Interviewer: What surface does this minibinder cover on its target, a DUF5640 domain-containing protein from Bacteroidales?

Designer: Its two helices lie across a sheet of strands bearing aromatic and other nonpolar side chains, bordered by loops rich in acidic residues. All structures and outcomes here are computed, with no binding measurements behind them.

Interviewer: The target sequence is: MKNILFTLFAILILTSCSKDEEDWTELNSNNIIGYWSTGIEGTHKLLSFDEDGTGSFGIYSNATPISFQMFDYKIEEGRIYIYDVYPDEKTPYYLDCKISGTTLKVETGSEAGTYKKQK

The starting binder, our first baseline, is: PSLREIFKARAKSLVREGKILRKRRREVLAAGGEDAPAQLAAIDKQMKSVLKQHAETYGQLAKLAELEAQQ

Computed backbone of the complex, before any changes:
């Protein structure tokens, strides 16, 4: 009788982590384009990828930027190759991630997190 | 154009300007010469301004997305 609430809760749990029915698809140069954020309050992260092969990464405290970087990127074998990073001038590196619709999960590194695509 | 489109265009323009400045910076480093330190200082000043403006523009886009989600 009250199974609707339990069903919704079970669906949330199943979609959050418990089942491995992954909707994750291979990342490509089309599905990565856009602005991605882990939230809009507290400490949160922003990734952006543009069709001209440029992007950015930022960390915010609420609306205040704490740090911000720009870079060039390409997609190689379903991974993001990041290079020419400024201002940090990091050695080029790969960003290991997976994507499902409007969700981007970055697995490791300072960019790690679960991002939602912004409109 | 909408406010979102204006901020997106501005953010895109700033990323492109950043790419041009990074390219020029690499060229100055490769060429060297007596004026390289002054040229690099000028480029780095412009890059800092571009980075700051881009971060602020993205903050505006994030606020717009928050307001629209509250509708």
């Amino acid at each position: 009788m009250k199974n609707i609430l339990f069903t919704l809760f079970a669906i949330l749990i199943l979609t959050s982590c418990s089942k491995d029915e992954e909707d994750w698809t291979e990342l490509n140069s089309n599905n990565i384009i856009g602005y991605w954020s882990t939230g809009i309050e507290g400490t949160h992260k922003l990734l952006s990828f543009d069709e001209d092969g440029t992007g950015s990464f930022g960390i915010y405290s609420n609306a205040t930027p704490i740090s911000f970087q720009m870079f060039d990127y390409k997609i190689e074998e379903g991974r993001i190759y990041i290079y020419d990073v400024y201002p940090d001038e990091k050695t080029p590196y790969y960003l290991d991630c997976k994507i499902s619709g409007t969700t981007l999960k970055v697995e490791t590194g300072s960019e790690a997190g679960t991002y939602k695509k912004q409109k | 154009p909408s406010l979102r489109e204006i901020f997106k265009a501005r953010a895109k323009s700033l990323v492109r300007e950043g790419k041009i400045l990074r390219k020029r910076r690499r060229e100055v480093l490769a060429a060297g010469g007596e004026d390289a330190p002054a040229q690099l200082a000028a480029i780095d000043k412009q890059m800092k301004s571009v980075l700051k403006q881009h971060a602020e523009t993205y903050g505006q886009l994030a606020k717009l997305a928050e307001l629209e989600a509250q509708q």

Will p.Asp44Val/p.Ala65Leu let the binder engage the target more strongly?

Designer: No, less strongly, by prediction. Leu65 rests against target Gln118 and Lys119, but Val44 cannot keep the aspartate's hydrogen bond to target Tyr86. That loss may outweigh the added packing, though the two changes aren't separated. The baseline stays.

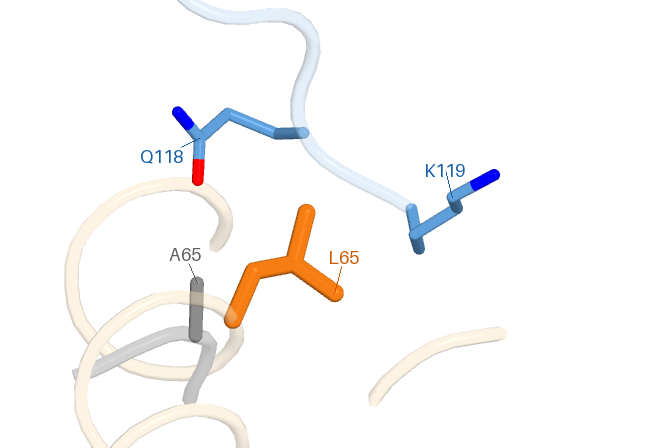
Binder change p.Ala65Leu near target Gln118 and Lys119, with the old side chain gray, the new one orange and target residues blue. In every panel, a dashed line is a polar contact in that particular model; the discussion ignores those that don't recur across predictions.

Interviewer: Is the effect of p.Leu29Arg on predicted affinity positive, negative, or null?

Designer: Positive, and large. On the first helix, leucine has no lasting contact with the target, whereas arginine forms a salt bridge with target Glu89. A long, positive side chain seems to suit that acidic loop. This becomes the baseline.

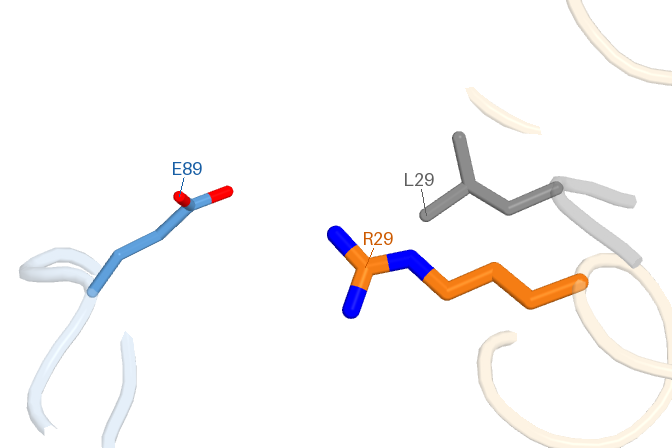
Binder change p.Leu29Arg with target Glu89.

Interviewer: Hypothetically, would p.Lys8Gln/p.Leu61Phe make binding worse or better?

Designer: Far worse, as modelled. Position 8 trades packing against target Lys119 for a hydrogen bond to its backbone. Phe61 loses leucine's contact with target Tyr35 and only grazes target Gln118. Either change could be responsible, and neither is kept.

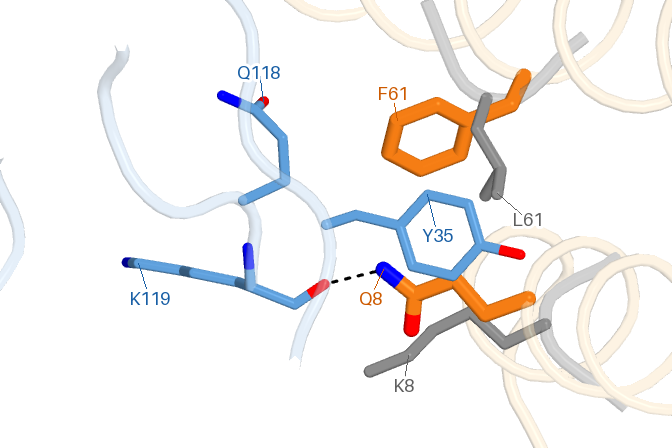
Binder changes p.Lys8Gln/p.Leu61Phe with target Tyr35, Gln118 and Lys119.

Interviewer: Will p.Ala62Phe give a stronger hold?

Designer: Yes, a stronger one is predicted. Alanine, on the second helix, only brushes target Ile40 and His44. Phenylalanine settles against both, plus target Ser37, Leu46 and Tyr60, apparently filling space that a methyl group leaves empty. Phe62 joins Arg29 in the baseline.

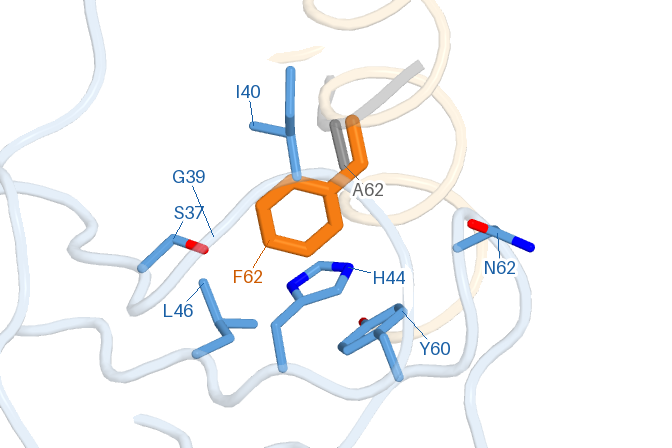
Binder change p.Ala62Phe with target Ser37, Ile40, His44, Leu46 and Tyr60.

Interviewer: Is p.Arg16Lys/p.Tyr58Glu positive, negative, or null for affinity?

Designer: Strongly negative in the prediction, so both are dropped. Position 16 skims target Asp52 either way. Glu58 hydrogen-bonds to target Ser48 and Ser56, but puts a charge where an aromatic ring lay among target Tyr35, Leu46 and Phe68. Burying that charge is the likelier cost.

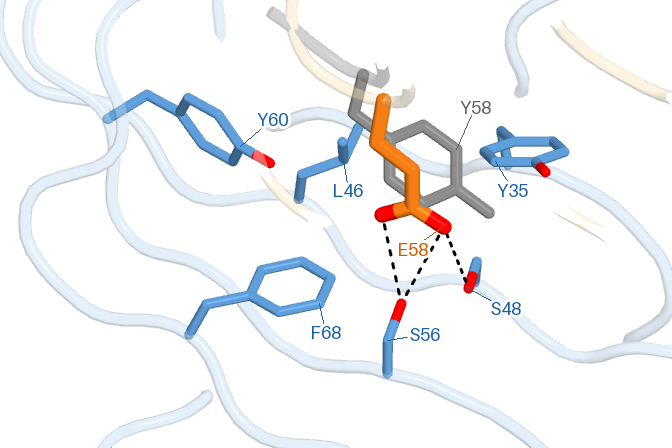
Binder change p.Tyr58Glu with target Tyr35, Leu46, Ser48, Ser56 and Phe68.

Interviewer: Would p.Lys48Gln/p.Leu61Phe make a worse binder or a better one?

Designer: Worse, by computation, and the baseline stands. Gln48 gains packing and a hydrogen bond with target Tyr86, and Phe61 keeps contact with target Tyr35, so the local contacts don't explain it. Elsewhere, binder Lys8 and Glu66 lose some packing. Both steps containing Phe61 fare poorly, which casts suspicion on it without isolating it.

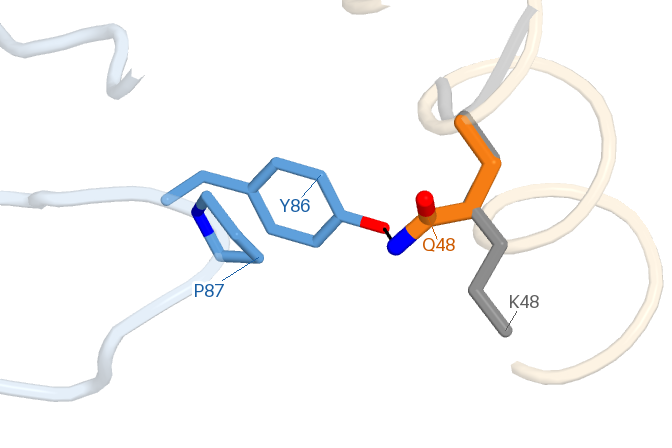
Binder change p.Lys48Gln with target Tyr86 and Pro87.

Interviewer: Will p.Lys8Tyr let the binder engage more strongly?

Designer: No, it is expected to bind about as strongly. Lysine touches target Tyr35 and Lys119, while tyrosine keeps only the Tyr35 contact. Packing against Lys119 therefore seems dispensable here. The baseline retains lysine.

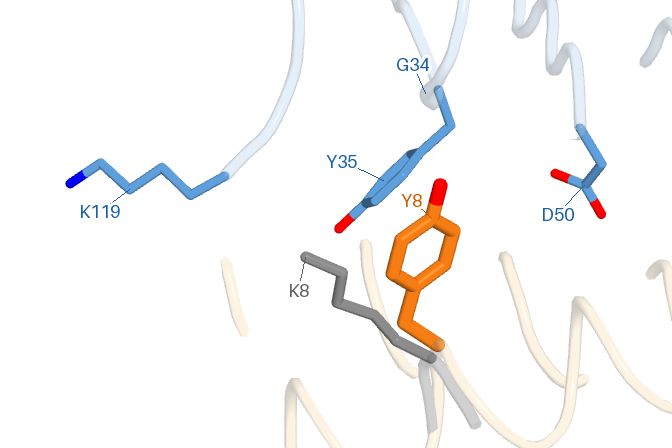
Binder change p.Lys8Tyr with target Tyr35, Asp50 and Lys119.

Interviewer: What about the effect of p.Tyr58Phe: positive, negative, or null?

Designer: Null, as predicted affinity goes. Phenylalanine gives up the hydrogen bond to target Ser48 but still lies against that residue and target Tyr35, Leu46 and Phe68. Together with the glutamate variant, this suggests the ring matters more than its hydroxyl. Tyr58 stays.

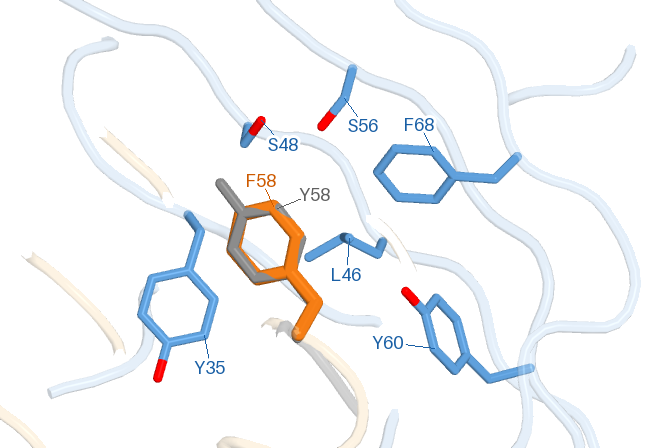
Binder change p.Tyr58Phe with target Tyr35, Leu46, Ser48 and Phe68.

Interviewer: Would binding be worse or better with p.Arg22Ile/p.Arg25Ser?

Designer: Much worse, the prediction says. Arg22 lies against target Phe71 and forms salt bridges with target Asp72 and Asp84, while Arg25 pairs with target Glu89. Isoleucine offers only packing against target Tyr86, and serine finds no stable partner. Losing both charges beside this acidic patch probably explains the drop, so the arginines remain.

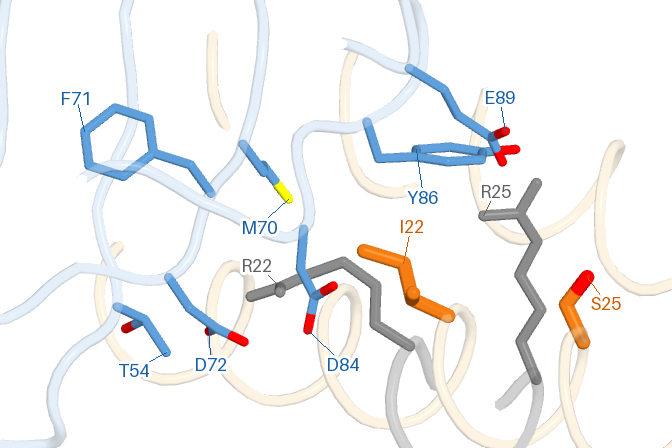
Binder changes p.Arg22Ile/p.Arg25Ser with target Phe71, Asp72, Asp84, Tyr86 and Glu89.

Interviewer: Will p.Ala65Ile tighten the interaction?

Designer: No, modelled binding is about the same. Isoleucine keeps alanine's contact with target Ile40 and also reaches target Gln118, but extra bulk near the helix's end appears to buy little. Alanine stays.

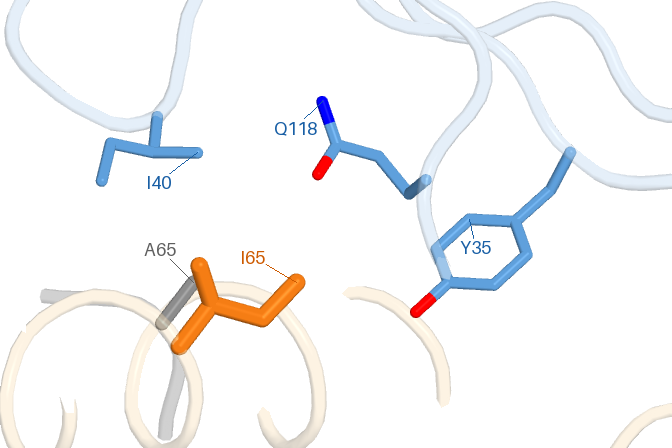
Binder change p.Ala65Ile with target Tyr35, Ile40 and Gln118.

Interviewer: Is the effect of p.Arg4Gln/p.Ala55Trp positive, negative, or null?

Designer: Negative, with a large fall in predicted affinity. Ala55 nestles against target Pro65 and Phe68, its backbone hydrogen-bonded to target Tyr60. Tryptophan keeps only the Pro65 contact, suggesting it is too bulky for so close an approach. Position 4 also shifts from packing against target Lys119 to hydrogen-bonding with its backbone, and may share the blame. Neither change is kept.

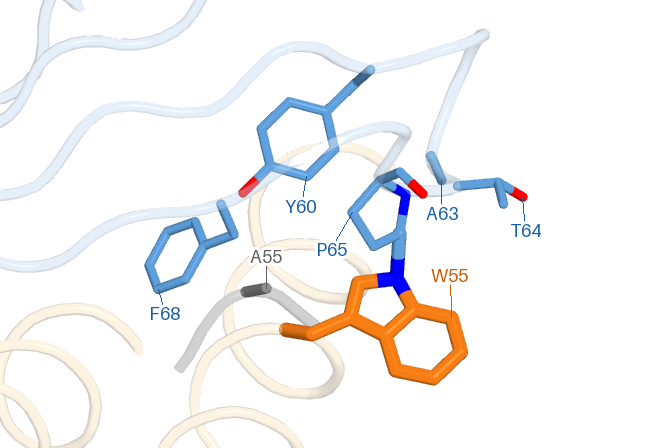
Binder change p.Ala55Trp with target Tyr60, Pro65 and Phe68.

Interviewer: Hypothetically, would p.Val15Ala/p.Asp44Glu leave the binder worse or better?

Designer: Better, in computed binding. Ala15 gives up valine's packing against target Asp50, only grazing it and target Thr54. The longer Glu44 keeps the hydrogen bond to target Tyr86 and adds packing there. Other contacts shift too: binder Lys19 replaces binder Arg26 in a salt bridge with target Asp72. The credit can't be divided, and both changes enter the baseline.

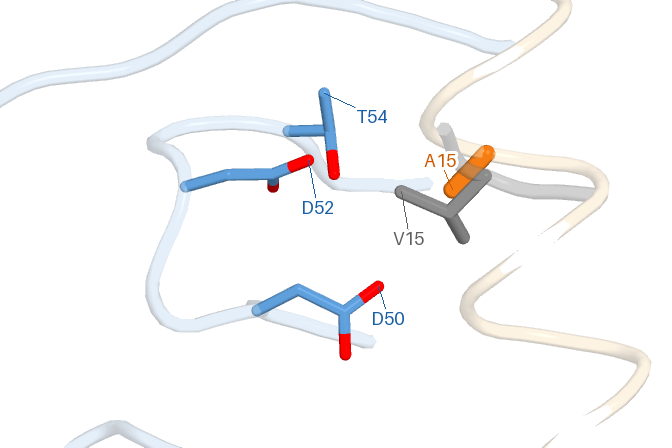
Binder change p.Val15Ala with target Asp50, Asp52 and Thr54.

Interviewer: Will p.Lys19His/p.Arg22Leu let it engage the target more strongly?

Designer: No, far less strongly, as modelled. His19 turns a salt bridge with target Asp72 into a hydrogen bond. Leu22 still touches target Asp84 and Tyr86, but lacks arginine's salt bridges and its hydrogen bonds to the target backbone at Phe71 and Asp84. Binder Glu44 also loses hold of target Tyr86. Removing Arg22 again looks costly, though again it isn't changed alone. The baseline holds.

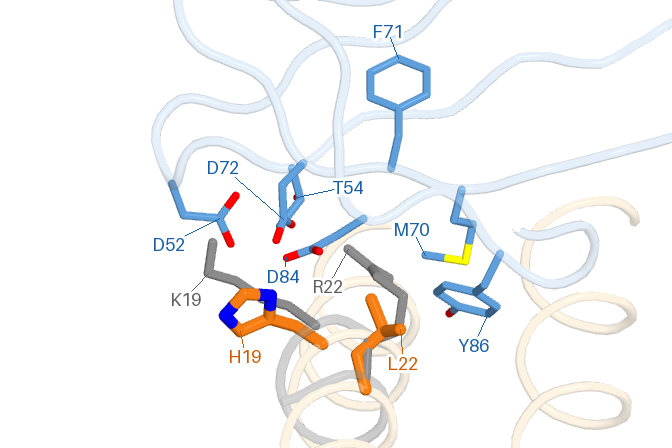
Binder changes p.Lys19His/p.Arg22Leu with target Thr54, Phe71, Asp72, Asp84 and Tyr86.

Interviewer: Is p.Arg25Lys/p.His54Asn positive, negative, or null for predicted affinity?

Designer: Null, so neither is carried forward. Lys25 preserves the salt bridge with target Glu89, suggesting either positive residue serves. Asn54 keeps histidine's contact with target Phe68 and loses the one with target Met70, at no evident net cost.

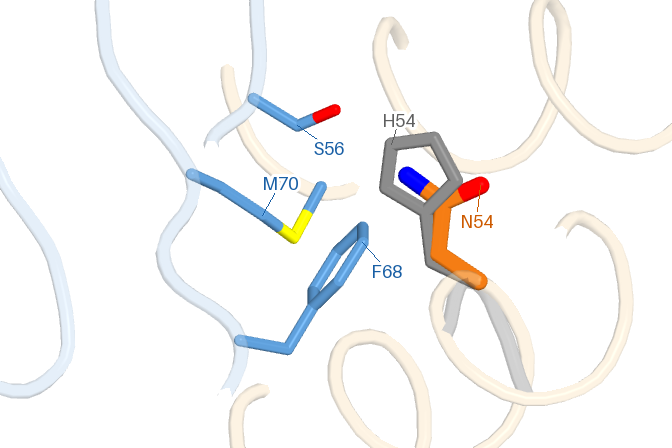
Binder change p.His54Asn with target Ser56, Phe68 and Met70.

Interviewer: Would p.Phe62Leu make binding worse or better?

Designer: Neither, according to the prediction. Leucine no longer reaches target Ser37, Ile40 or His44, but still meets target Leu46 and Tyr60. Covering those two may be what counts in the gain over alanine. Phe62 stays.

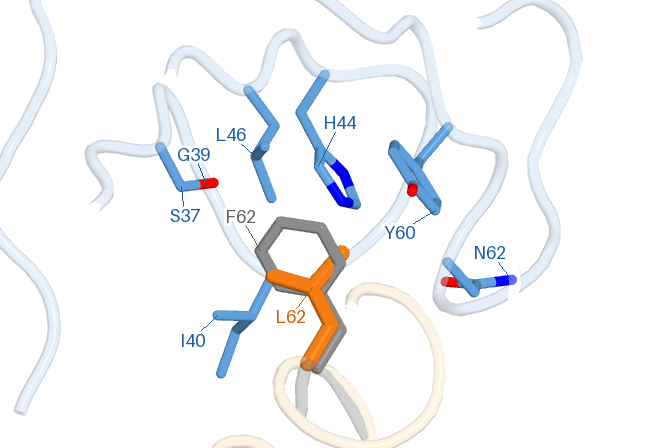
Binder change p.Phe62Leu with target Ser37, Ile40, His44, Leu46 and Tyr60.

Interviewer: Will p.Lys19Ser strengthen the hold?

Designer: No, it is expected to be about as strong. Lysine leans on target Thr54 and forms a salt bridge with target Asp72, whereas serine simply hydrogen-bonds to that aspartate. Charge seems optional here, and the baseline is unchanged.

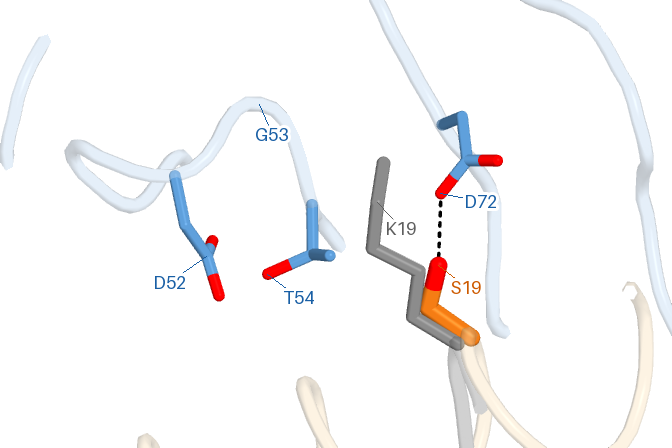
Binder change p.Lys19Ser with target Thr54 and Asp72.

Interviewer: Which design ranks best overall?

Designer: The one carrying p.Val15Ala/p.Leu29Arg/p.Asp44Glu/p.Ala62Phe. It is predicted to bind far better than the start, with a confidently modelled interface. Its sequence is: PSLREIFKARAKSLAREGKILRKRRREVRAAGGEDAPAQLAAIEKQMKSVLKQHAETYGQLFKLAELEAQQ

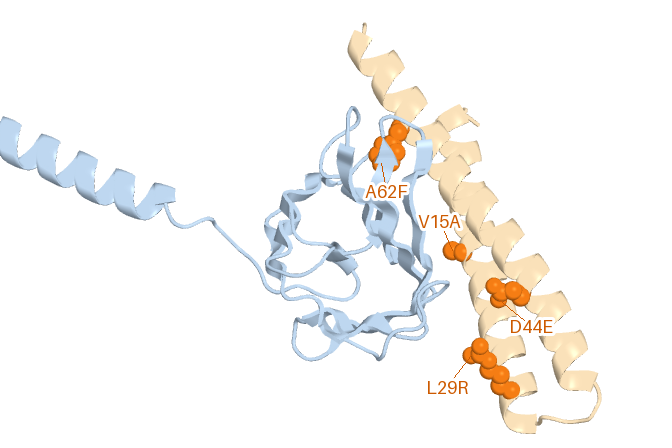
The whole final complex, with the target pale blue, the binder pale orange and side chains that differ from the start as orange spheres.

Interviewer: So what does this target want from a binder?

Designer: Along the first helix, the predictions favor positive side chains facing target Asp72, Asp84 and Glu89: arginine at binder positions 22 and 29, and arginine or lysine at 25. Positions 8 and 19 are more forgiving.

Along the second helix, they favor nonpolar cover for the sheet: an aromatic ring at binder position 58, phenylalanine or leucine at 62, and probably leucine at 61 and a small residue at 55. Glutamate at 44, hydrogen-bonded to target Tyr86, does well in company with alanine at 15.

The things to avoid are inferred from paired changes: a nonpolar replacement for binder Arg22, a negative charge at 58, and a bulky ring at 55 or 61.